A protein surface that mixes greasy and charged side chains poses a chemical problem: a binder must cover the greasy ones without cutting the charges off from water or a partner. Here that surface belongs to acetoacetate decarboxylase from Cellvibrionales, and the binder is a helical miniprotein of 63 residues. All structures and effects on binding come from computer prediction, and none is measured.

The target sequence, possibly one domain of the enzyme: MNENLATTPGDHYNWPMLKIRYLTDPAKLAAVLPPGFEPGSRPEVTLTVYNVPVNGEPEQGLLTTVSCTYKGREGQFALGYAIDKEAEIFISQEKFGQPKYPADILYYRLMDQVGARVCHQGYTFLEFSGQVTDTLDNGPRFDEYEFWVKYSRAASYTKPGFDFPPHVVNVVSNYGTVQKLKVEGELILRDSPWDPITERLPPSSRPETWLWTPEFLGRSVDLGDPLDADAFEPWASTIGNSRWLGTNGGPLKG

The starting design: RIERLRRLVAGVTSEAELRRVTKDFNRGLIGLYLKYPDDREIKRDLKMAKQIIETTLKEIAAQ

Predicted starting complex, target first:
């Protein structure tokens, strides 16, 4: 039996998404965005802990996004998908430029009690423990824009640049809400050179937390326009498959 | 500890009562899982706890 403890993999009603949102320093948020993306209307960081089916198999993950504007469109720039499903890392990066990377994900709910813990490279950089305290208004249906960047760096030890230049990948999800539940709890973000949330996106507000059971109405994933390859090239140096700036696939060095 | 949960839910007739009687057990068990994620007994107990609670909810709904 696999190690996923869900009773029904990918059943959003039994495994709602744990949403944690906070404000950060606007200048620091702007600094994590590559050329071509501008900050959104608010300096929001969204942490989404989930357990959903991907290609028929359960995937637990932590999605870290920041609010941005791209060509006049408000959306979320994906900094990383820390996931427990190895197969999805390689194919998602190669196909979509989706920033999936390996991590140990713990996410569990028993009635009103919810807990999560994310560990990567031996660092437990995110912990959450909380309790459902209220039912929130579901709100209207909405479209959510999320952005990935697809590229292939030049196959060369010496030449810079790209064999496939960086292109934005547009992800549009059409959502309703089946249930939205207020959660009161404690978010603990710890220093990690591999997942530098505390350094690069420190909270400046108390996190807002809820459990969200979406109504999934549709999704499109489309290759979009190219970015300025020369301007983008330094941003292709990331920590693993994430979009955090790094050095030779690891933590950023001075 | 699963036998404790079975006793806690025995005779419960409403979802509100179920939430009250299981609150501390559920918080404690999730806490153990987060602290000791590789412990096979804790993982087994999480799965059993979810099954027991879901069964109890179905029984309440059938009344």
């Amino acid at each position: 039996m696999n190690e996923n403890l869900a009773t029904t993999p990918g059943d959003h009603y039994n495994w709602p998404m744990l949403k944690i949102r906070y404000l950060t320093d606007p200048a620091k948020l702007a600094a994590v965005l590559p050329p071509g993306f501008e900050p959104g209307s608010r300096p929001e960081v969204t942490l989404t802990v989930y357990n959903v089916p991907v290609n028929g198999e359960p995937e637990q993950g932590l999605l870290t996004t920041v609010s941005c504007t791209y060509k006049g469109r408000e959306g979320q720039f994906a900094l990383g998908y820390a996931i427990d499903k190895e197969a999805e890392i390689f194919i998602s990066q190669e196909k979509f430029g989706q920033p999936k990377y390996p991590a140990d994900i713990l996410y569990y709910r028993l009635m009103d009690q919810v807990g999560a813990r994310v560990c990567h490279q031996g660092y437990t950089f995110l912990e959450f423990s909380g309790q459902v305290t209220d039912t929130l208004d579901n709100g209207p249906r909405f479209d959510e824009y999320e952005f990935w960047v697809k590229y292939s760096r030049a196959a060369s030890y010496t030449k810079p640049g790209f064999d496939f230049p960086p292109h934005v990948v547009n992800v549009v999800s059409n959502y309703g809400t089946v249930q939205k539940l207020k959660v009161e709890g404690e978010l603990i973000l710890r220093d990690s050179p591999w997942d530098p949330i505390t350094e690069r996106l420190p909270p400046s507000s108390r996190p807002e937390t809820w459990l969200w059971t979406p109504e999934f109405l549709g999704r499109s994933v489309d290759l979009g326009d190219p970015l300025d390859a020369d301007a983008f090239e330094p941003w292709a140096s990331t920590i693993g498959n994430s979009r955090w700036l790094g050095t030779n696939g690891g933590p950023l060095k001075g | 500890r699963i036998e404790r949960l079975r006793r806690l839910v025995a005779g419960v007739t409403s979802e509100a009562e179920l939430r009250r009687v299981t609150k501390d057990f559920n918080r404690g068990l999730i806490g153990l899982y987060l602290k000791y994620p590789d412990d096979r007994e804790i993982k087994r107990d999480l799965k059993m706890a979810k099954q027991i609670i879901e069964t109890t909810l179905k029984e309440i709904a059938a009344q």

Each design is made from, and compared with, the best one so far, called the template. Mutated residues always belong to the binder, whose second and third helices face the target.

Do tryptophan in place of Leu29, arginine in place of Lys43 and glutamate in place of Leu57 hurt or help? Leu29 grazes target Leu110, Lys43 rests on target Leu5, and Leu57 brushes target Met111.

They hurt predicted binding badly. Trp29 and Glu57 remain peripheral, Arg43 finds no lasting partner, and binder Tyr33, Ala49 and Lys50 lose some packing. A charge beside greasy Met111 may be unwelcome, but the blame cannot be divided.

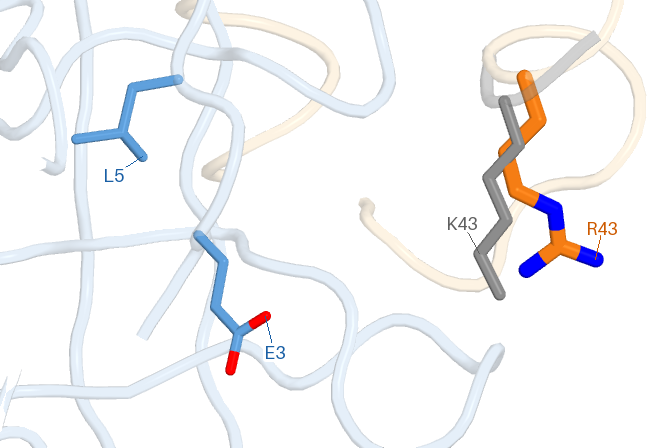
Arginine in place of Lys43 near target Glu3 and Leu5, with the old side chain gray, the new one orange and target residues blue. These views use one predicted model apiece and draw its polar contacts as dashes; only those that persist from model to model count as bonds in the text.

Should a design with valine in place of Arg19 and tyrosine in place of Gln51 bind worse than the template? Arg19, in helix 2, lies against target Met111 and forms a salt bridge with target Asp112, while Gln51, in helix 3, has no stable contact.

No, it should bind better, by prediction, and it becomes the template. Val19 still touches both residues, and Tyr51 stays free. Binder Lys23 now pairs with Asp112, and binder Arg27 hydrogen-bonds to target Gln113. The smaller side chain may make room for this network, though neither mutation is tested alone.

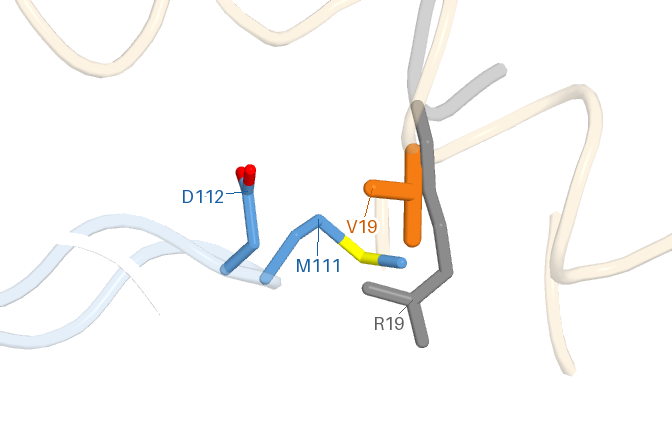
Valine in place of Arg19, beside target Met111 and Asp112.

Does binding get worse or better with arginine in place of Val19, proline in place of Arg40 and phenylalanine in place of Lys50? Val19 covers target Met111 and Asp112, Arg40 has no regular partner, and Lys50, in helix 3, now leans on target Asn14.

Much worse, the prediction says. Arg19 bridges to Asp112 but leaves Met111, and binder Lys23 and Arg27 lose their polar links. Phe50 meets target Pro9, Gly10 and Leu110. Pro40 stays off the target but could strain its helix.

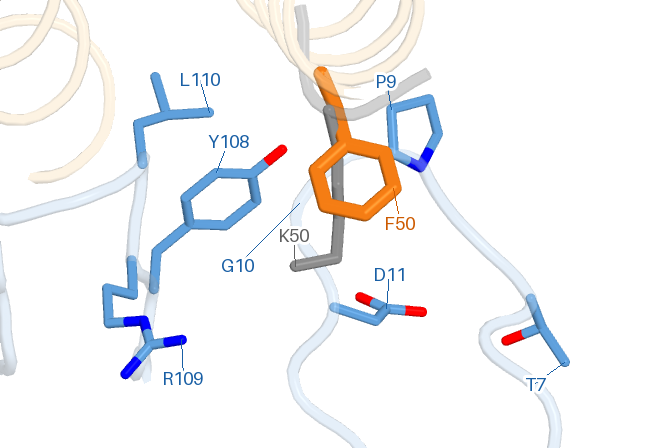
Phenylalanine in place of Lys50, with target Pro9, Gly10 and Leu110.

Gain, loss or no change from glutamate in place of Arg7, arginine in place of Val19 and phenylalanine in place of Lys50? Arg7, in helix 1, is clear of the target, whereas Val19 touches target Met111 and Asp112, and Lys50 touches target Asn14.

A large predicted loss. Glu7 stays clear, Phe50 lies against target Leu5, Gly10 and Leu110, and Arg19 again takes Asp112 as the Lys23 and Arg27 links disappear. The earlier loss therefore need not have come from proline.

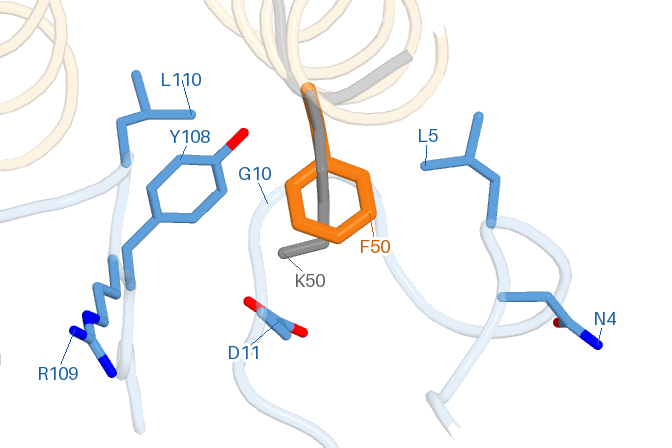
Phenylalanine in place of Lys50, with target Leu5, Gly10 and Leu110.

Do arginine in place of Val19 and valine in place of Thr22 compromise binding? Both sit in helix 2, Val19 against target Met111 and Asp112, and Thr22 just reaching Met111.

Yes, predicted binding is compromised, though less severely. Val22 only skims Met111, and binder Asn26 gains a hydrogen bond to the backbone of target Leu110. Arg19 keeps the packing and bridges to Asp112, but the Lys23 and Arg27 links vanish again, suggesting that in this pose it competes with them.

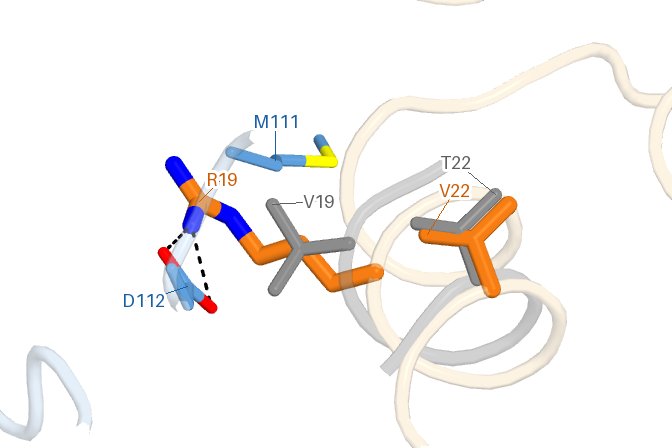
Arginine in place of Val19 and valine in place of Thr22, beside target Met111 and Asp112.

Does it hurt or help to put arginine in place of Val19, which touches target Met111 and Asp112, and tyrosine in place of Lys50, which touches target Asn14?

It hurts greatly in the model. Arg19 makes the same exchange of polar contacts, and Tyr50 hardly reaches target Leu110, so its ring apparently offers little compensation.

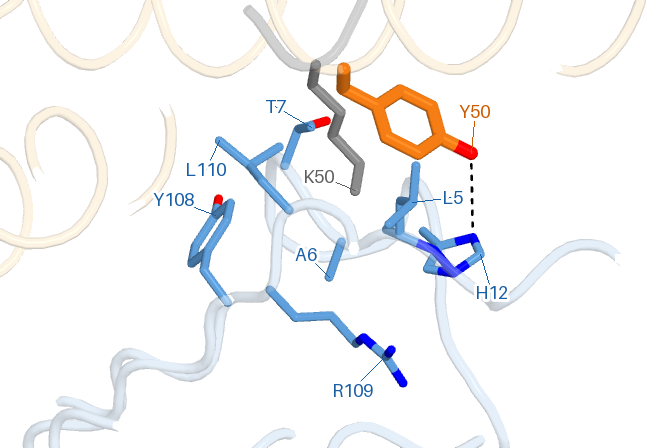
Tyrosine in place of Lys50, with target Tyr108, Arg109 and Leu110.

Should binding weaken with arginine in place of Val19 and histidine in place of Tyr33? Val19 sits on target Met111 and Asp112, and Tyr33, farther along helix 2, on target Leu106 and Tyr108.

Yes, it is predicted to be far weaker. His33 keeps both neighbours, but binder Leu34 slips off Leu106, and Arg19 bridges to Asp112 as the Lys23 and Arg27 links go. A smaller, more polar ring may cover this greasy patch less well.

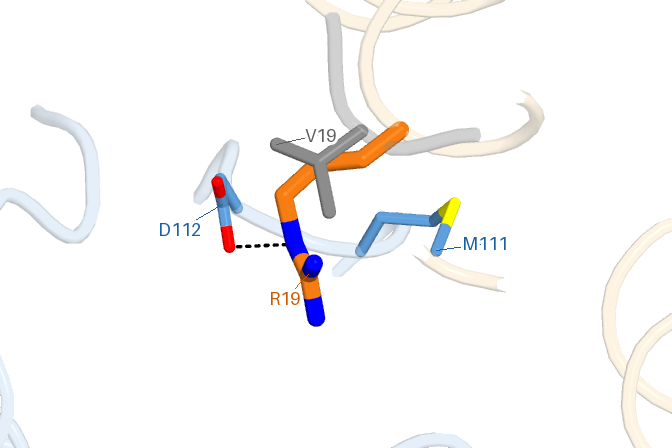
Arginine in place of Val19, beside target Met111 and Asp112.

Is binding worse or better with serine in place of Arg27, leucine in place of Asp38 and valine in place of Leu57? Arg27 hydrogen-bonds to target Gln113 and Gln131, Asp38 sits unpartnered in a loop, and Leu57 presses on target Met111.

Far worse, most likely, going by the model. Ser27 touches Gln113 without those hydrogen bonds, Leu38 finds nothing, and Val57 scarcely meets Met111. Binder Lys23 picks up Gln131, but the shorter side chains probably give up too much reach.

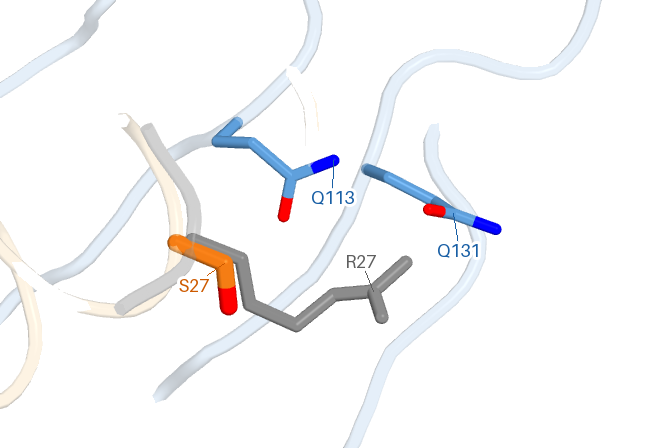
Serine in place of Arg27, with target Gln113 and Gln131.

Gain, loss or no change from arginine in place of Lys23, which pairs with target Asp112, and phenylalanine in place of Ala49, which contacts target Leu110 from helix 3?

A heavy predicted loss. Arg23 keeps the salt bridge and also touches target Gln131, while Phe49 and binder Leu29 both lie against Leu110. The contacts do not explain the result, though a ring may crowd a space suited to alanine.

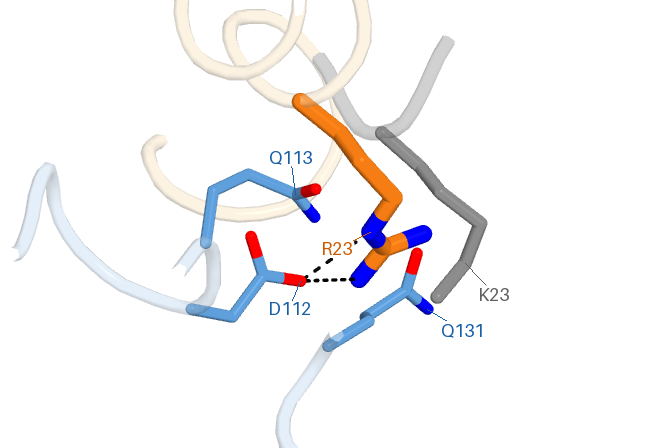
Arginine in place of Lys23, with target Asp112, Gln113 and Gln131.

Is binding compromised by valine in place of Glu15 and tryptophan in place of Val19? Glu15 brushes target Met111, and Val19 covers it along with target Asp112.

Yes, severely, according to the prediction. Val15 reaches target Met1, and Trp19 adds target Val132 to the old contacts, but binder Lys23 loses Asp112. The bulky ring may obstruct that pairing.

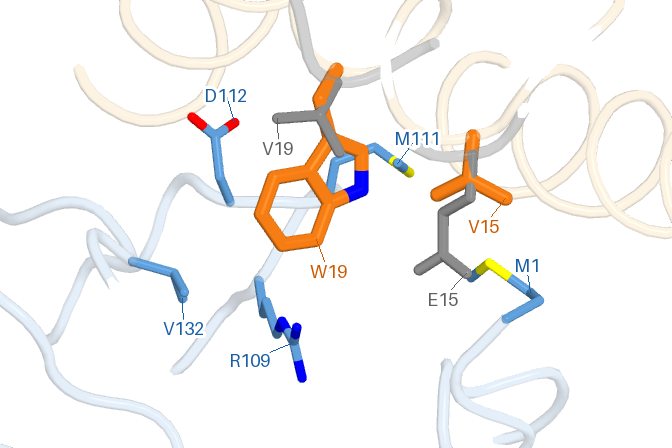
Tryptophan in place of Val19 and valine in place of Glu15, with target Met1, Met111, Asp112 and Val132.

Do serine in place of Ile30 and valine in place of Leu34 hurt or help? From helix 2, Ile30 covers target Arg109, Leu110, Gln113 and Val114. Leu34 covers target Leu106, Gly115 and Ala116 and makes a backbone hydrogen bond with target Arg117.

They hurt predicted binding greatly, and the binder can no longer be placed reliably. Shrinking both side chains probably removes much of the greasy surface that seats this helix.

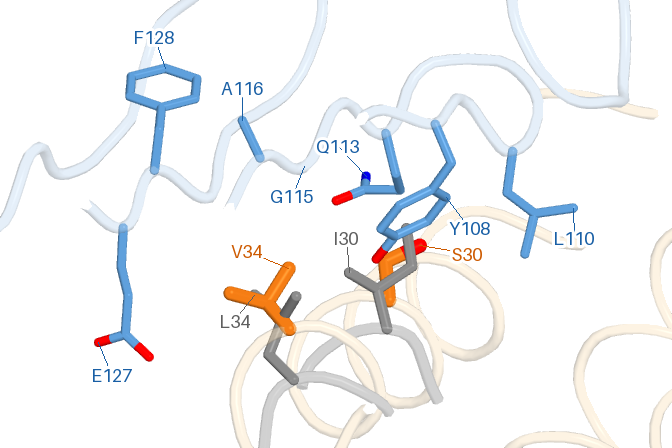
Serine in place of Ile30 and valine in place of Leu34, near target Leu110, Gln113, Gly115 and Ala116.

Should we expect weaker binding with glutamate in place of Arg27, glutamate in place of Asp38 and valine in place of Glu54? Arg27 hydrogen-bonds to target Gln113 and Gln131, Asp38 is free, and Glu54 grazes target Asn14.

Yes, the model makes it much weaker. Glu27 touches Gln113 without the hydrogen bonds, Glu38 and Val54 hold nothing, and binder Lys23 loses target Asp112. A negative charge near that aspartate may unsettle the polar network.

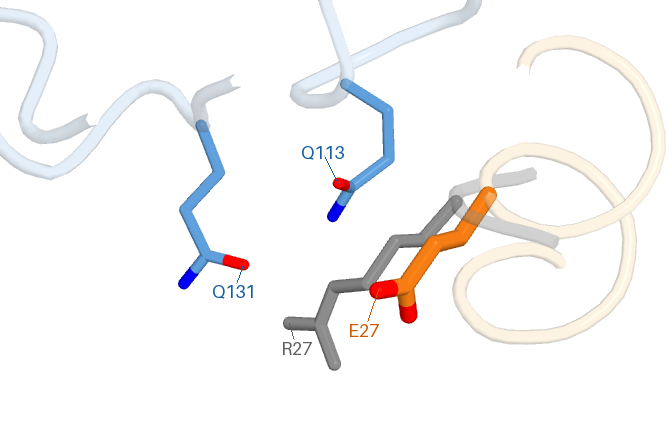
Glutamate in place of Arg27, with target Gln113 and Gln131.

Does binding get worse or better with valine in place of Thr22, at the edge of target Met111, and phenylalanine in place of Lys50, which leans on target Asn14?

Better, as predicted, and this design becomes the template. The binder shifts, and Phe50 nestles among target Trp15, Pro16, Asn51, Tyr107, Tyr108 and Arg109. Binder Asp38 pairs with target Arg117 and binder Lys43 with target Asp104, while Val19 and Lys23 leave target Asp112. Val22 remains marginal. The aromatic pocket plausibly rewards the ring, but Phe50 missed it in earlier designs, and each of these mutations has appeared in a predicted loss alongside Arg19, so context seems to matter.

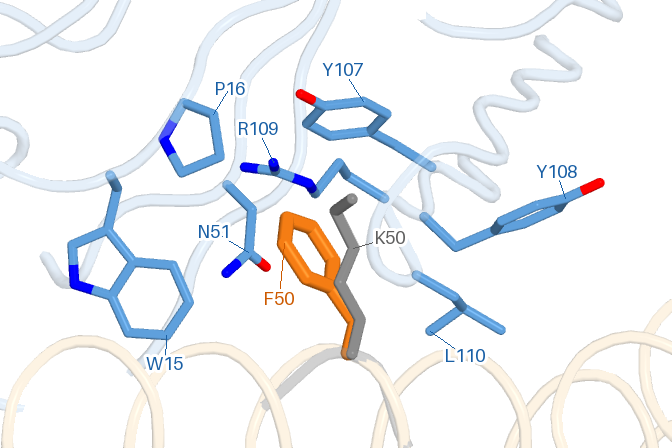
Phenylalanine in place of Lys50 among target Trp15, Pro16, Asn51, Tyr107, Tyr108 and Arg109, with the old binder laid onto the new pose.

Gain, loss or no change from phenylalanine in place of Asn26, which rests on target Leu110, and phenylalanine in place of Ala49, which only brushes it?

A large predicted loss, with no dependable binding position. Both rings would have to fit around the same leucine, and there is probably too little room.

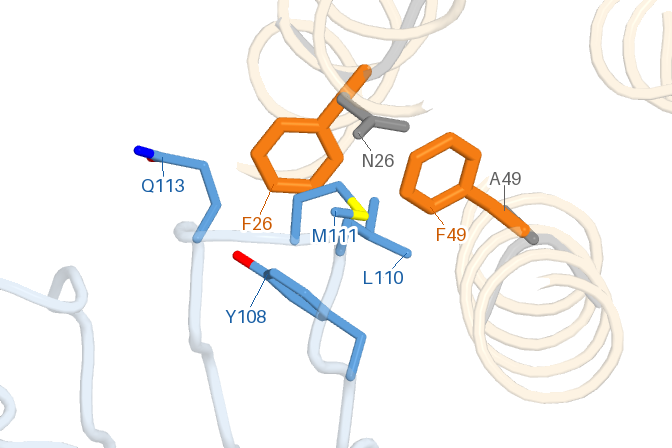
Phenylalanine in place of both Asn26 and Ala49, laid onto the earlier pose beside target Tyr108, Leu110, Met111 and Gln113.

Do methionine in place of Arg1, arginine in place of Val19 and lysine in place of Leu34 compromise binding? In this template, Val19 touches target Met111, while Arg1 and Leu34 have no lasting contact.

They don't; they strengthen predicted binding, and the design becomes the template. Met1 and Lys34 stay off the target, while Arg19 keeps Met111 and bridges to target Asp112. With binder Lys23 already disengaged, arginine may now fill a vacancy, though its contribution is not isolated.

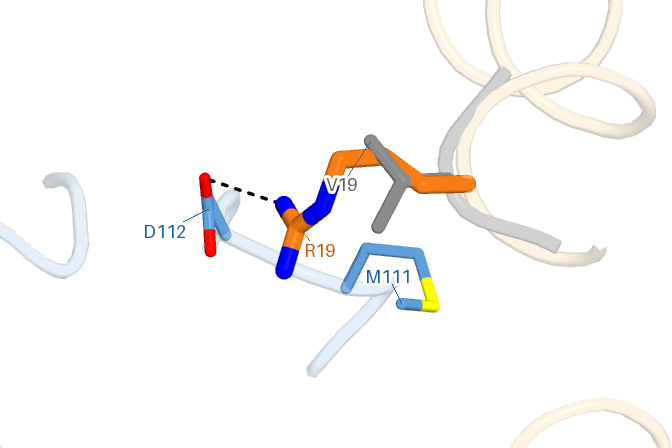
Arginine in place of Val19, beside target Met111 and Asp112.

Do histidine in place of Phe50 and threonine in place of Leu57 hurt or help? Phe50 fills the pocket around target Trp15, and Leu57 lies on target Met111.

They hurt, in the prediction. His50 stays in the pocket but loses target Pro16 and Asn51, Thr57 lets go of Met111, and binder Lys58 loses its hydrogen bond to the backbone of target Asn14. Binder Tyr51 reaches target Thr8, but both smaller, more polar replacements probably leave greasy surface poorly covered.

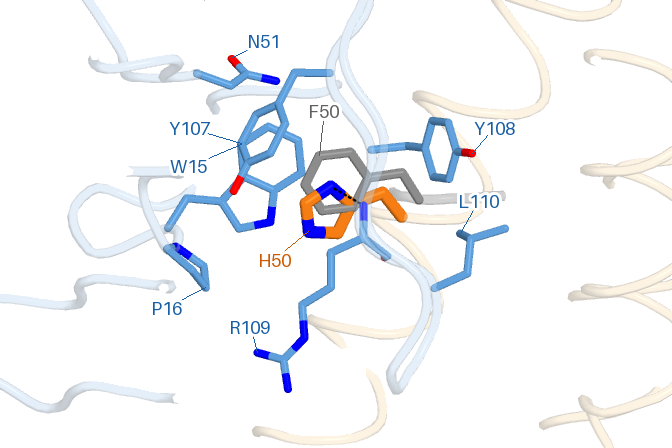
Histidine in place of Phe50, with target Trp15, Pro16, Asn51, Tyr107, Tyr108 and Arg109.

The best design overall carries Met1, Val22, Lys34, Phe50 and Tyr51, with the original Arg19 restored. Its interface is modelled with confidence, and it is predicted to bind far better than the start.

Its sequence: MIERLRRLVAGVTSEAELRRVVKDFNRGLIGLYKKYPDDREIKRDLKMAFYIIETTLKEIAAQ

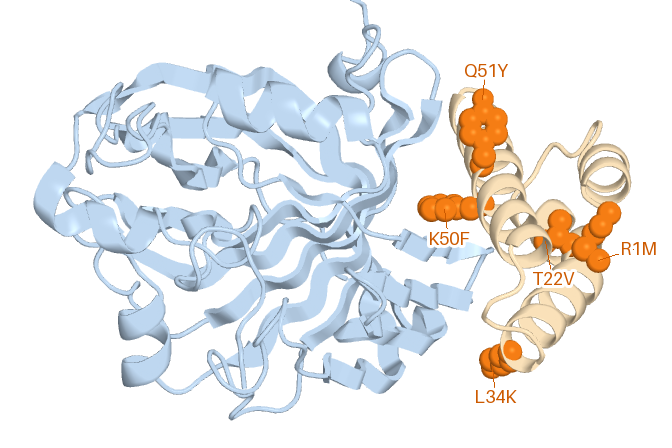
The final complex, with the target pale blue, the binder pale orange and the side chains that differ from the start as orange spheres.

The predictions favor a greasy centre with paired charges around it. Binder Phe50 occupies the pocket at target Trp15, Pro16 and Tyr108, with binder Tyr51 also on Trp15. Binder Ile30, Tyr33, Leu46 and Ile53 cover the strand bearing target Leu106, Tyr108 and Leu110, and binder Leu18, Val22 and Leu57 surround target Met111. At the rim, binder Arg19, Asp38, Lys43, Lys47 and Glu54 pair with target Asp112, Arg117, Asp104, Asp84 and Arg109, respectively.

Judging from mutations made in combination, the predictions disfavor smaller or more polar residues at binder positions 30, 33 and 57, histidine at 50, bulky rings at 26 and 49, and serine or glutamate at 27. At position 19 the preference appears to follow the pose: valine while binder Lys23 holds target Asp112, and arginine once that aspartate is free.